A nanobody against a Serratia tyrosine-type recombinase/integrase

The target, a Serratia tyrosine-type recombinase/integrase or possibly one domain of it: MSTATILKVCEFYISFVKISIKMLPHAWIYPIDKRRNPKKIIARFTFNSRAEVQRERLNLDDSLLIRAAANSQAVWVGLSMDLALVTGQRVSDISSLKWSDIHDGRVWVTQQKTNARLAIPVDLELVSAGLKLDAVLSRCKVACGECETVLASHLRSALSPSTISMGFTKARKDSGLSWSRPPSFHELRSLSARLYSKEKEGDFAQRLLGHKTAEMTAKYQDDRGNNWVNV

The starting nanobody: QVQLVESGGGLVQAGGSLRLSCAASGFTDSIRASWWYRQAPGKEREWVAAINRANGKTWYADSVKGRFTISRDNAKNTVYLQMNSLKPEDTAVYYCNVHPGSGSDDTNSYWGQGTQVTVSA

Folding the sequences together gives this model.
Amino acid sequence: MSTATILKVCEFYISFVKISIKMLPHAWIYPIDKRRNPKKIIARFTFNSRAEVQRERLNLDDSLLIRAAANSQAVWVGLSMDLALVTGQRVSDISSLKWSDIHDGRVWVTQQKTNARLAIPVDLELVSAGLKLDAVLSRCKVACGECETVLASHLRSALSPSTISMGFTKARKDSGLSWSRPPSFHELRSLSARLYSKEKEGDFAQRLLGHKTAEMTAKYQDDRGNNWVNV
Amino acid sequence: QVQLVESGGGLVQAGGSLRLSCAASGFTDSIRASWWYRQAPGKEREWVAAINRANGKTWYADSVKGRFTISRDNAKNTVYLQMNSLKPEDTAVYYCNVHPGSGSDDTNSYWGQGTQVTVSA
Repeated sequence: MSTATILKVCEFYISFVKISIKMLPHAWIYPIDKRRNPKKIIARFTFNSRAEVQRERLNLDDSLLIRAAANSQAVWVGLSMDLALVTGQRVSDISSLKWSDIHDGRVWVTQQKTNARLAIPVDLELVSAGLKLDAVLSRCKVACGECETVLASHLRSALSPSTISMGFTKARKDSGLSWSRPPSFHELRSLSARLYSKEKEGDFAQRLLGHKTAEMTAKYQDDRGNNWVNV
Repeated sequence: QVQLVESGGGLVQAGGSLRLSCAASGFTDSIRASWWYRQAPGKEREWVAAINRANGKTWYADSVKGRFTISRDNAKNTVYLQMNSLKPEDTAVYYCNVHPGSGSDDTNSYWGQGTQVTVSA
């Protein structure tokens, strides 16, 4: 009897990524904040950080209204939102995605923040948002298929994460929607996870985001010996 | 029991007009916006128009801007799509879509069954 890895060429990468030592709580280590009231420091350290900003999270309607407002801007603004929502990936990863990363029916992503390696099927569909990954990629190719990156300006140059985020911010403002703490581009990733959690079974949303789980995983190994999570 | 029912589709000559309706019933959760999409054979479903239910602000795809008008009647819980100057390229099944939800459950998505619009040359 064995706890088997899920076969069918799918393995979730549960490499227990070593927690960075830099993540240590430094509040007790940095007395250079002597100007601060010690009571305030303790309160900040013990704050329940479940912020009310999760608070005004981006819901599906608002995301779609912002997406509609993006249509009055360059085409990459809307495409970047579509890619982020359908793939669940961070702005840094979608901004750097190259056409050479798309092969064998998959989008191959190495997340810059975590080094998680994901193989996302191009036939992935997010039904709630009316998005299919292969259709989004086709629209990106029509927009600038000769650029090295999937997302590119109309001048065929790559887009920085900050440029994509500013395009989202303008679309958000143009939407006429109001928030006390307006959502950033990053909120598309949280929305993506919630939508996929409703549409897909098991730990699909966790695998798509590159989060480690205790559940079964499926992996590919490339010709360099790297393991990829098959999403 | 929630329902979205589209109506008003049909066959029309190029340059003509049609008015689509989407009646919503049975929804108890908040609906912030109403949406029209269309899908032509062999193509991806594409967004057409949207309206913010609370403030009436509207948005349109570039391909329909100036020709189509989305509107609502909140008393009847109904959304309309007035389609003028129709082109053969507008031939598609038209769907209405809403995402009712509040607070803890903001991911619901409901689609109507669709209404066929056919624009002959």

The site centres on a helical stretch of the target, where acidic Asp61 and Asp62 lie beside nonpolar Leu60, Leu64, Leu65 and Ala68. Around it are the loop bearing Arg57 and Asn59, and segments carrying Ser128, Asp174, Ser175, Arg194, Leu195 and Lys198. Numbering runs sequentially along each chain, with no antibody scheme.

None of these binders has been made or assayed, and every structure and binding effect is computed. Each candidate mutates the best design so far and replaces it only by doing better.

1. Does binding survive Ala33 to Val in CDR1 and Ser109 to Ala in CDR3 intact? No, it is predicted to weaken greatly. Ala33 rests on the target's Leu65 and hydrogen-bonds through its backbone to Asp61, while Ser109 touches the target's Ser128. The candidate has no reliable pose. Valine may crowd the helix, or the serine hydroxyl may be missed.

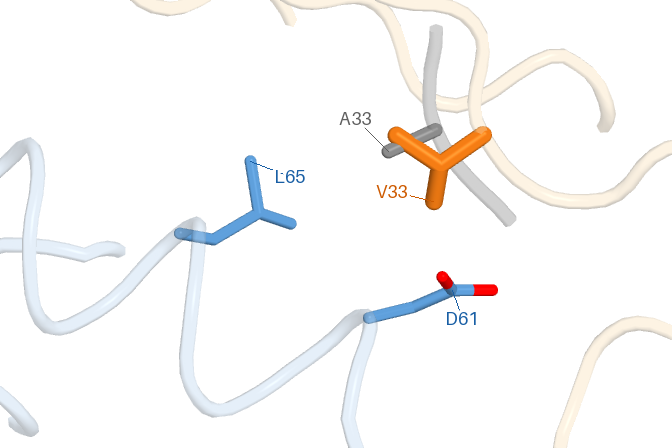
Ala33 to Val near the target's Asp61 and Leu65, with the old side chain gray, the new one orange and target residues blue. Throughout, dashed lines are the polar contacts of just the one model drawn; the text follows the consensus of the predictions, so the two can differ.

2. Would the nanobody bind better or worse after Lys57 to Pro in CDR2 and Gly103 to Leu in CDR3? Much worse, by prediction. Lys57 hydrogen-bonds to the backbone of the target's Asp174, and Gly103's backbone bonds to the target's Arg57. Proline cannot donate a hydrogen bond and leucine restricts the loop, so either could explain why no clear pose emerges.

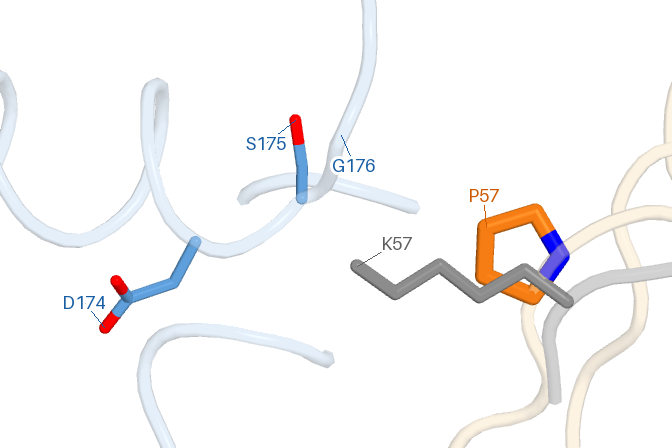
Lys57 to Pro, overlaid on the earlier pose near the target's Asp174 and Ser175.

3. What do Trp35 to Tyr in CDR1 and Ser104 to Phe in CDR3 do to binding? They are expected to weaken it. Trp35 covers the target's Leu64 and Leu65 and hydrogen-bonds to Asp61; Ser104 only grazes Arg57. The new placement is uncertain, but tyrosine may cover the leucines less well, or phenylalanine may not fit.

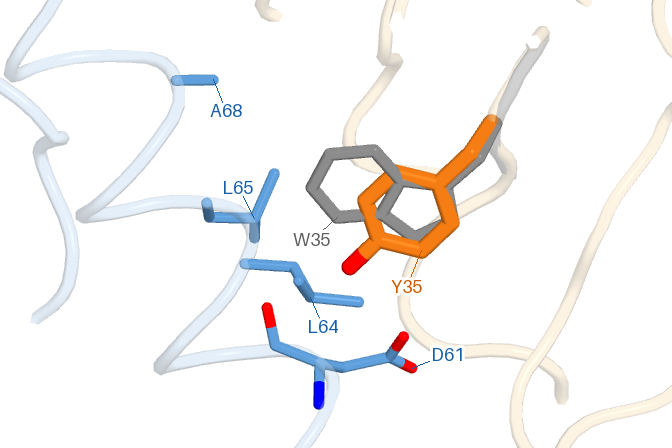
Trp35 to Tyr, overlaid on the earlier pose near the target's Asp61, Leu64 and Leu65.

4. Better, worse or a tie for Arg32 to Glu in CDR1 with Ala50 to Leu in CDR2? Far worse in the model. Arg32 forms a salt bridge with the target's Asp62, and Ala50 just reaches Leu65. No dependable pose remains. Glutamate would face a like charge, a plausible cause, though the larger leucine may contribute.

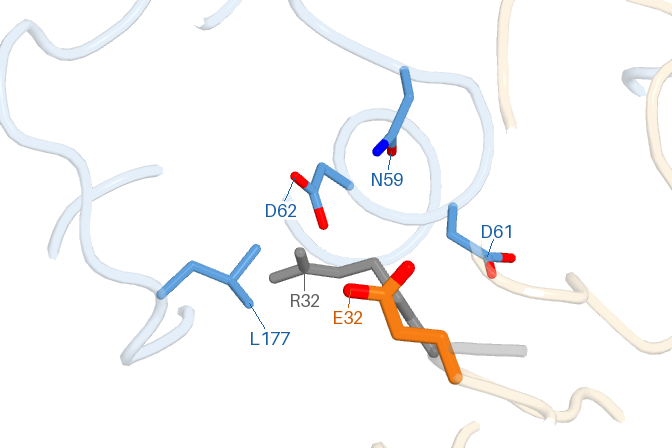
Arg32 to Glu, overlaid on the earlier pose near the target's Asp61 and Asp62.

5. Would you call Gly103 to Ala with Asp106 to Gly, both in CDR3, a gain or a loss? A predicted loss. Asp106 pairs with the target's Arg57 and Arg194 and lies against Asn59. Glycine gives up that charge, and alanine may disturb Gly103's backbone bond to Arg57. With the pose unresolved, both are suspects.

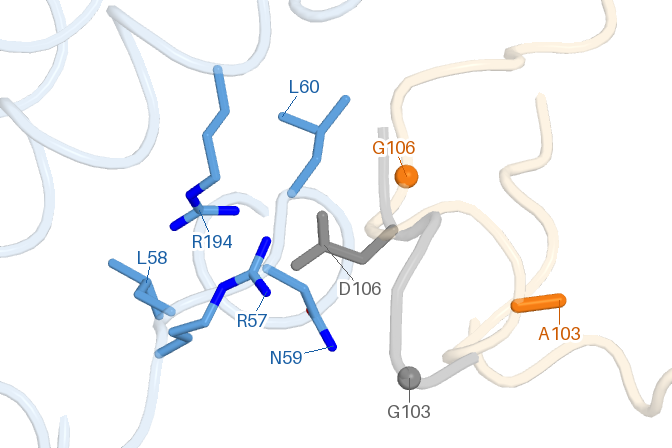
Asp106 to Gly and Gly103 to Ala near the target's Arg57, Asn59 and Arg194.

6. Asn108 to Val and Ser109 to Tyr in CDR3: good idea or bad for binding? Bad, with a steep computed drop. Asn108 hydrogen-bonds to the target's Lys198, which a valine side chain cannot do, and tyrosine may be too large for Ser109's place against the target's Ser128. The candidate finds no convincing position.

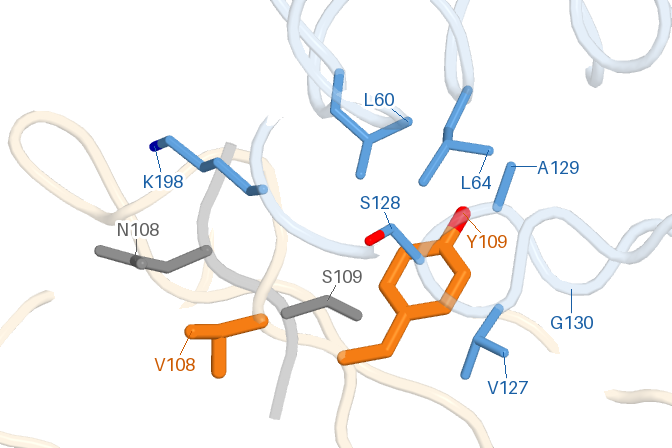
Ser109 to Tyr and Asn108 to Val near the target's Ser128 and Lys198.

7. Does binding come through Asn52 to Tyr in CDR2 and Asp105 to Gln in CDR3 unharmed? No, modelled binding falls sharply. Asn52 brushes the target's Leu65 and Leu177, and Asp105 makes a salt bridge with Lys198. Both replacements are larger and might crowd the site, but with no trustworthy pose the cause stays open.

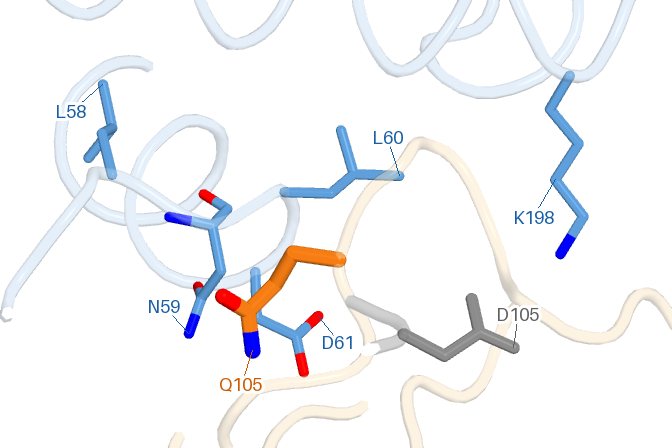
Asp105 to Gln, overlaid on the earlier pose near the target's Asn59 and Lys198.

8. Is binding better or worse after Ser109 to Gly in CDR3? Apparently much worse, as predicted binding goes. This mutation alone removes the side chain lying against the target's Ser128, and the pose becomes uncertain. Since the alanine and tyrosine candidates also fare badly, this spot probably suits serine's small size and hydroxyl together.

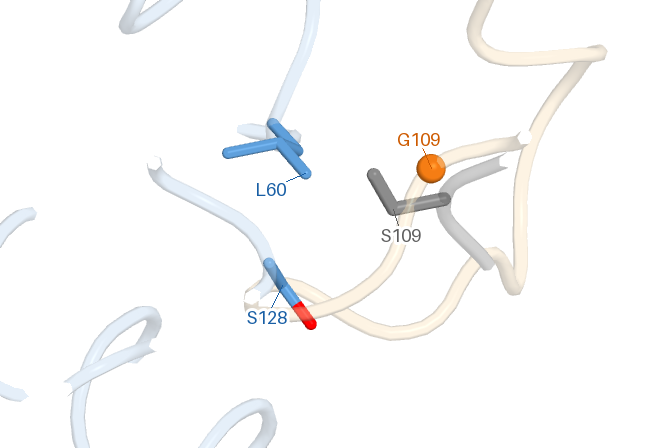
Ser109 to Gly, overlaid on the earlier pose near the target's Leu60 and Ser128.

9. What does Ser102 to Ala in CDR3 do to binding? It weakens predicted binding. Ser102 has no lasting contact with the target, yet the candidate lacks a settled pose. The contacts do not explain this result.

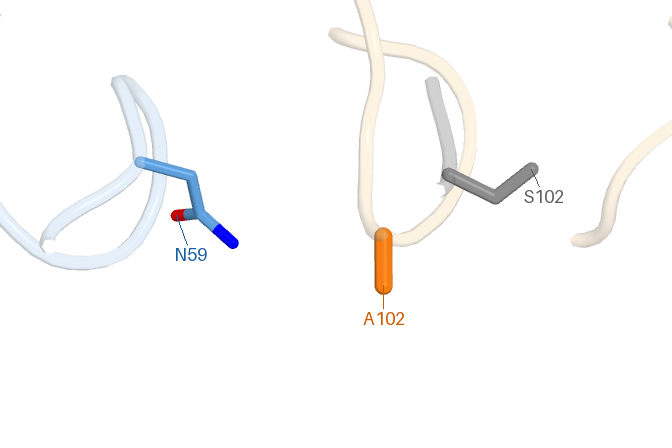
Ser102 to Ala, overlaid on the earlier pose near the target's Asn59.

10. How would you tag Asn108 to Glu in CDR3: better, worse or tie? Worse, the prediction says. Glutamate could in principle turn Asn108's hydrogen bond with the target's Lys198 into a salt bridge, but no firm pose appears. Asparagine's length and shape may matter more than an opposite charge.

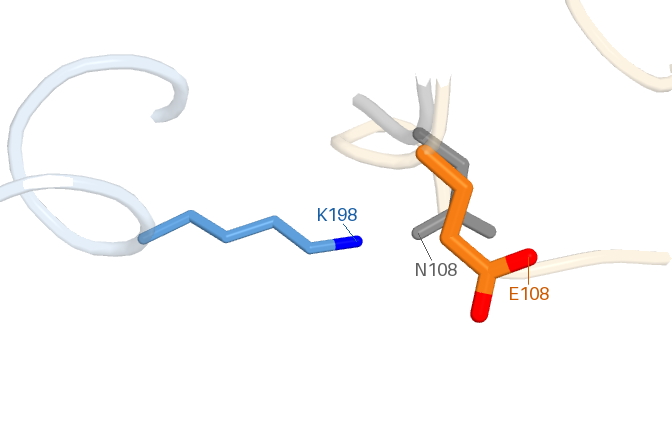
Asn108 to Glu, overlaid on the earlier pose near the target's Lys198.

11. In your view, is Trp59 to Val in CDR2 a gain or a loss? Seemingly a large loss in modelled binding. Trp59 spreads across the target's Leu65, Ala68 and Ser175. Valine is also nonpolar but probably too small to span them, and the candidate cannot be placed with confidence.

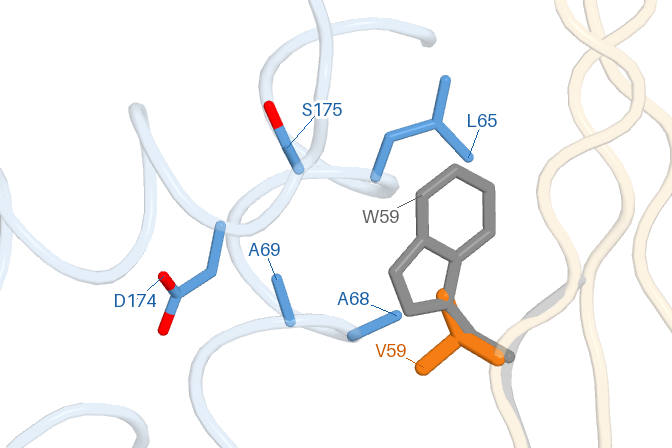
Trp59 to Val, overlaid on the earlier pose near the target's Leu65, Ala68 and Ser175.

12. Asp106 to Val and Thr107 to Val in CDR3: a good move or a bad one? Bad; expected affinity plunges. Asp106 bridges the target's Arg57 and Arg194, while Thr107 leans on Arg194 and Leu195. The valines remove a charge and a hydroxyl beside a basic patch, and either loss might leave the pose undefined. The starting nanobody remains the best design so far.

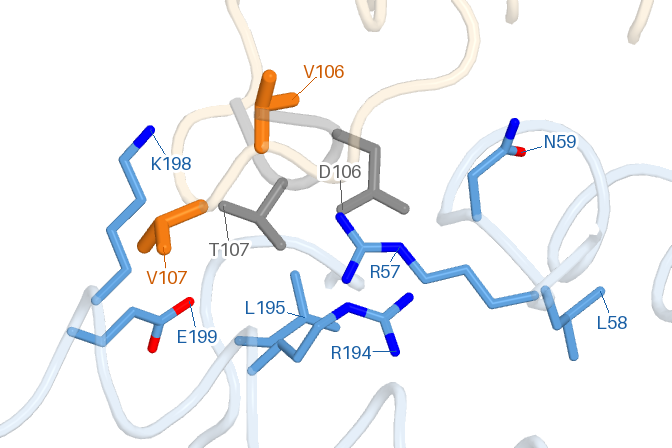
Asp106 to Val and Thr107 to Val, overlaid on the earlier pose near the target's Arg57, Arg194 and Leu195.

13. Does binding survive His99 to Asn in CDR3 intact? No, it weakens in the model. His99 sits against the target's Leu60 and Asp61 and hydrogen-bonds to the latter. Asparagine can also hydrogen-bond, so the loss of a clear pose suggests that the ring's reach and surface matter.

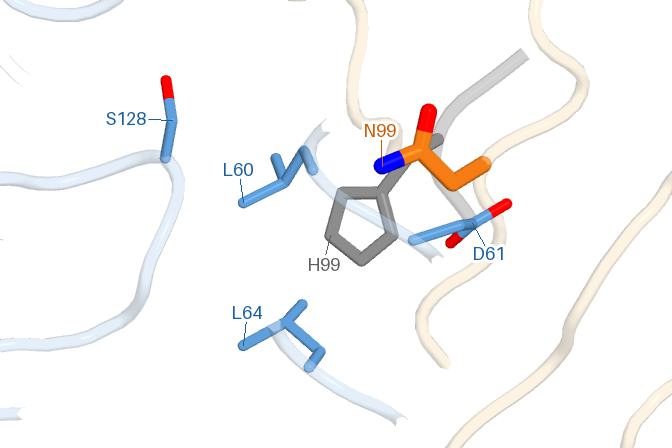
His99 to Asn, overlaid on the earlier pose near the target's Leu60 and Asp61.

14. Would the nanobody bind better or worse after Gly101 to Val and Asp105 to Asn in CDR3? Better, by prediction, so both are kept. Val101 grazes the target's Asn59, where glycine had no steady contact. Asn105 only brushes Lys198, giving up the salt bridge, and as the pose shifts Gly103 loses its bond to the target's Arg57. These contacts do not explain the gain. The loop may sit more favorably, but neither mutation can be credited alone.

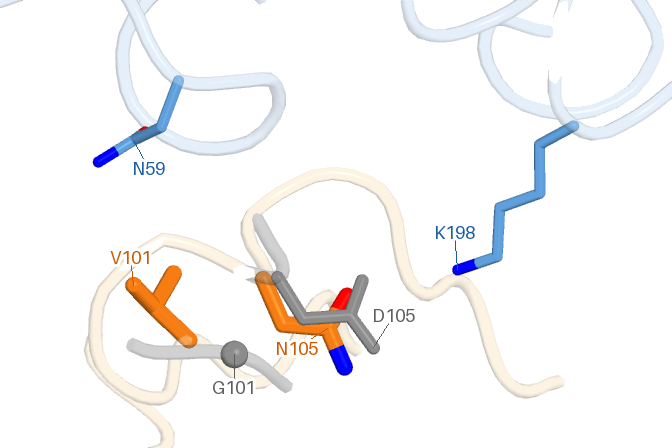
Asp105 to Asn and Gly101 to Val near the target's Asn59 and Lys198.

15. What do Ala33 to Gly in CDR1 and Trp59 to Phe in CDR2 do to binding? They strengthen computed binding, giving a new best design so far. Gly33 keeps the backbone bond to the target's Asp61 but no longer touches Leu65. Phe59 also leaves Leu65, retains Ala68 and Ala69, and picks up Ser175. The pose shifts, and the binder's Arg32 now lies against the target's Leu65 and Leu177, perhaps because the smaller residues let CDR1 settle differently.

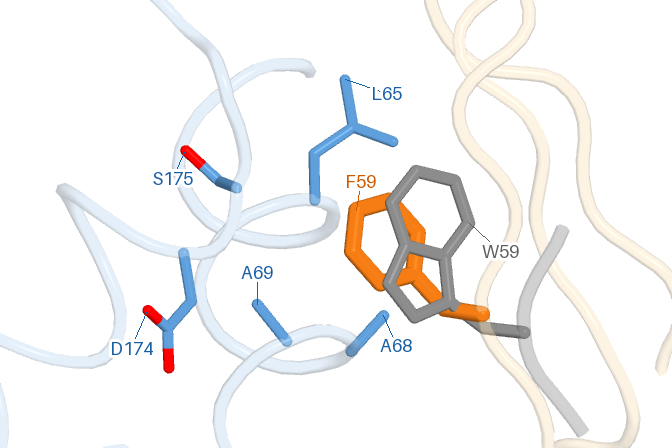
Trp59 to Phe near the target's Leu65, Ala68, Ala69 and Ser175.

16. Better, worse or a tie for Phe59 to Trp in CDR2? Better in the model, and it is carried forward. The larger ring regains the target's Leu65 while holding Ala68, Ala69 and Ser175. The binder's Arg32 leaves Leu177 but gains a salt bridge with Asp61, and its framework Glu44 meets the target's Ala135. Since restoring tryptophan helps, the previous gain evidently belongs to Gly33.

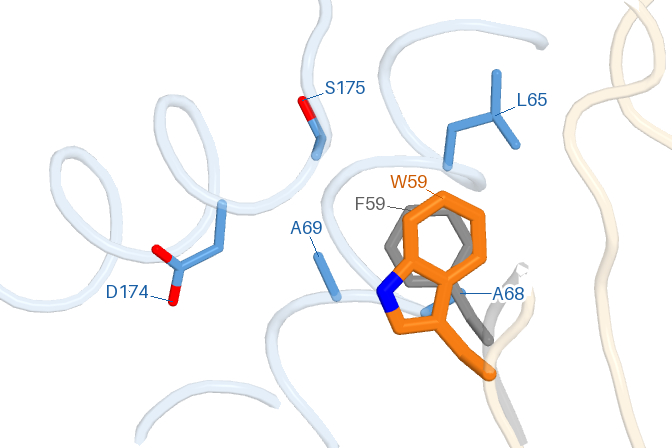
Phe59 to Trp near the target's Leu65, Ala68, Ala69 and Ser175.

17. Would you judge Ser104 to Gly in CDR3 a gain or a loss? A large predicted loss, so serine stays. Ser104's backbone now bonds to the target's Arg57, whereas Gly104 merely grazes Asn59. In the shifted pose, the binder's Asp106 loses its salt bridge to Arg57, Trp59 leaves Leu65, and Tyr60 loses a backbone bond to Asn71. New contacts with the target's Leu60 and Ser175 apparently do not compensate. Glycine may make the loop too flexible.

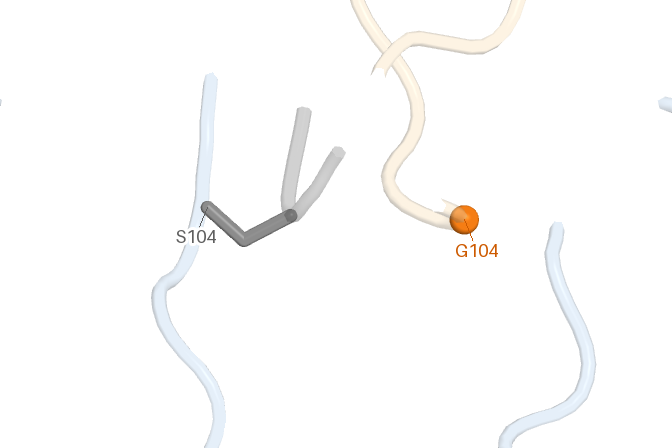
Ser104 to Gly, with the old binder overlaid on the new pose.

The best design overall is candidate 16, carrying Ala33 to Gly, Gly101 to Val and Asp105 to Asn. It is predicted to bind far better than the start, with a confidently modelled interface.

Its sequence: QVQLVESGGGLVQAGGSLRLSCAASGFTDSIRGSWWYRQAPGKEREWVAAINRANGKTWYADSVKGRFTISRDNAKNTVYLQMNSLKPEDTAVYYCNVHPVSGSNDTNSYWGQGTQVTVSA

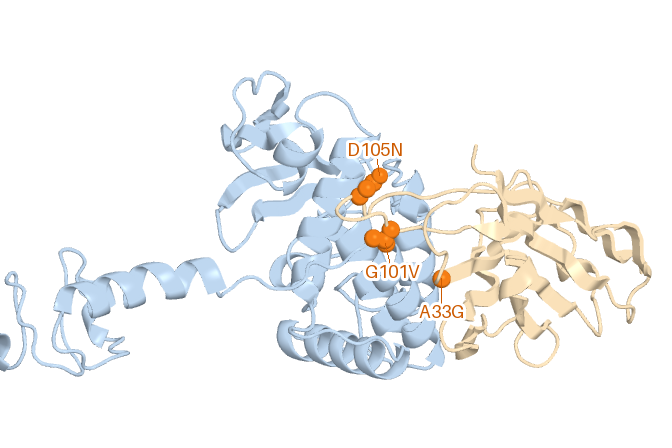
The whole final complex, with the target pale blue, the binder pale orange and side chains that differ from the start as orange spheres.

What does this target want from a binder? The predictions favor broad rings along its central helix: the binder's Trp35, Trp47, Trp59 and His99 together cover the stretch from Leu60 to Asn71, with glycine preferred at binder position 33. They favor opposite charges alongside, with the binder's Arg32 facing Asp61 and Asp62, and its Asp106 facing Arg57 and Arg194, though those positions were changed only in paired mutations. In CDR3 they favor small polar side chains: Ser102, Ser104 beside the target's Arg57, Asn108 at Lys198 and Ser109 at Ser128. Val101 and Asn105 are favored as a pair, so a salt bridge to Lys198 appears dispensable.

The predictions argue against shrinking the rings at binder positions 59 and 99, replacing Ser104 or Ser109 with glycine, and assuming that a new charge will improve on a well-placed hydrogen bond.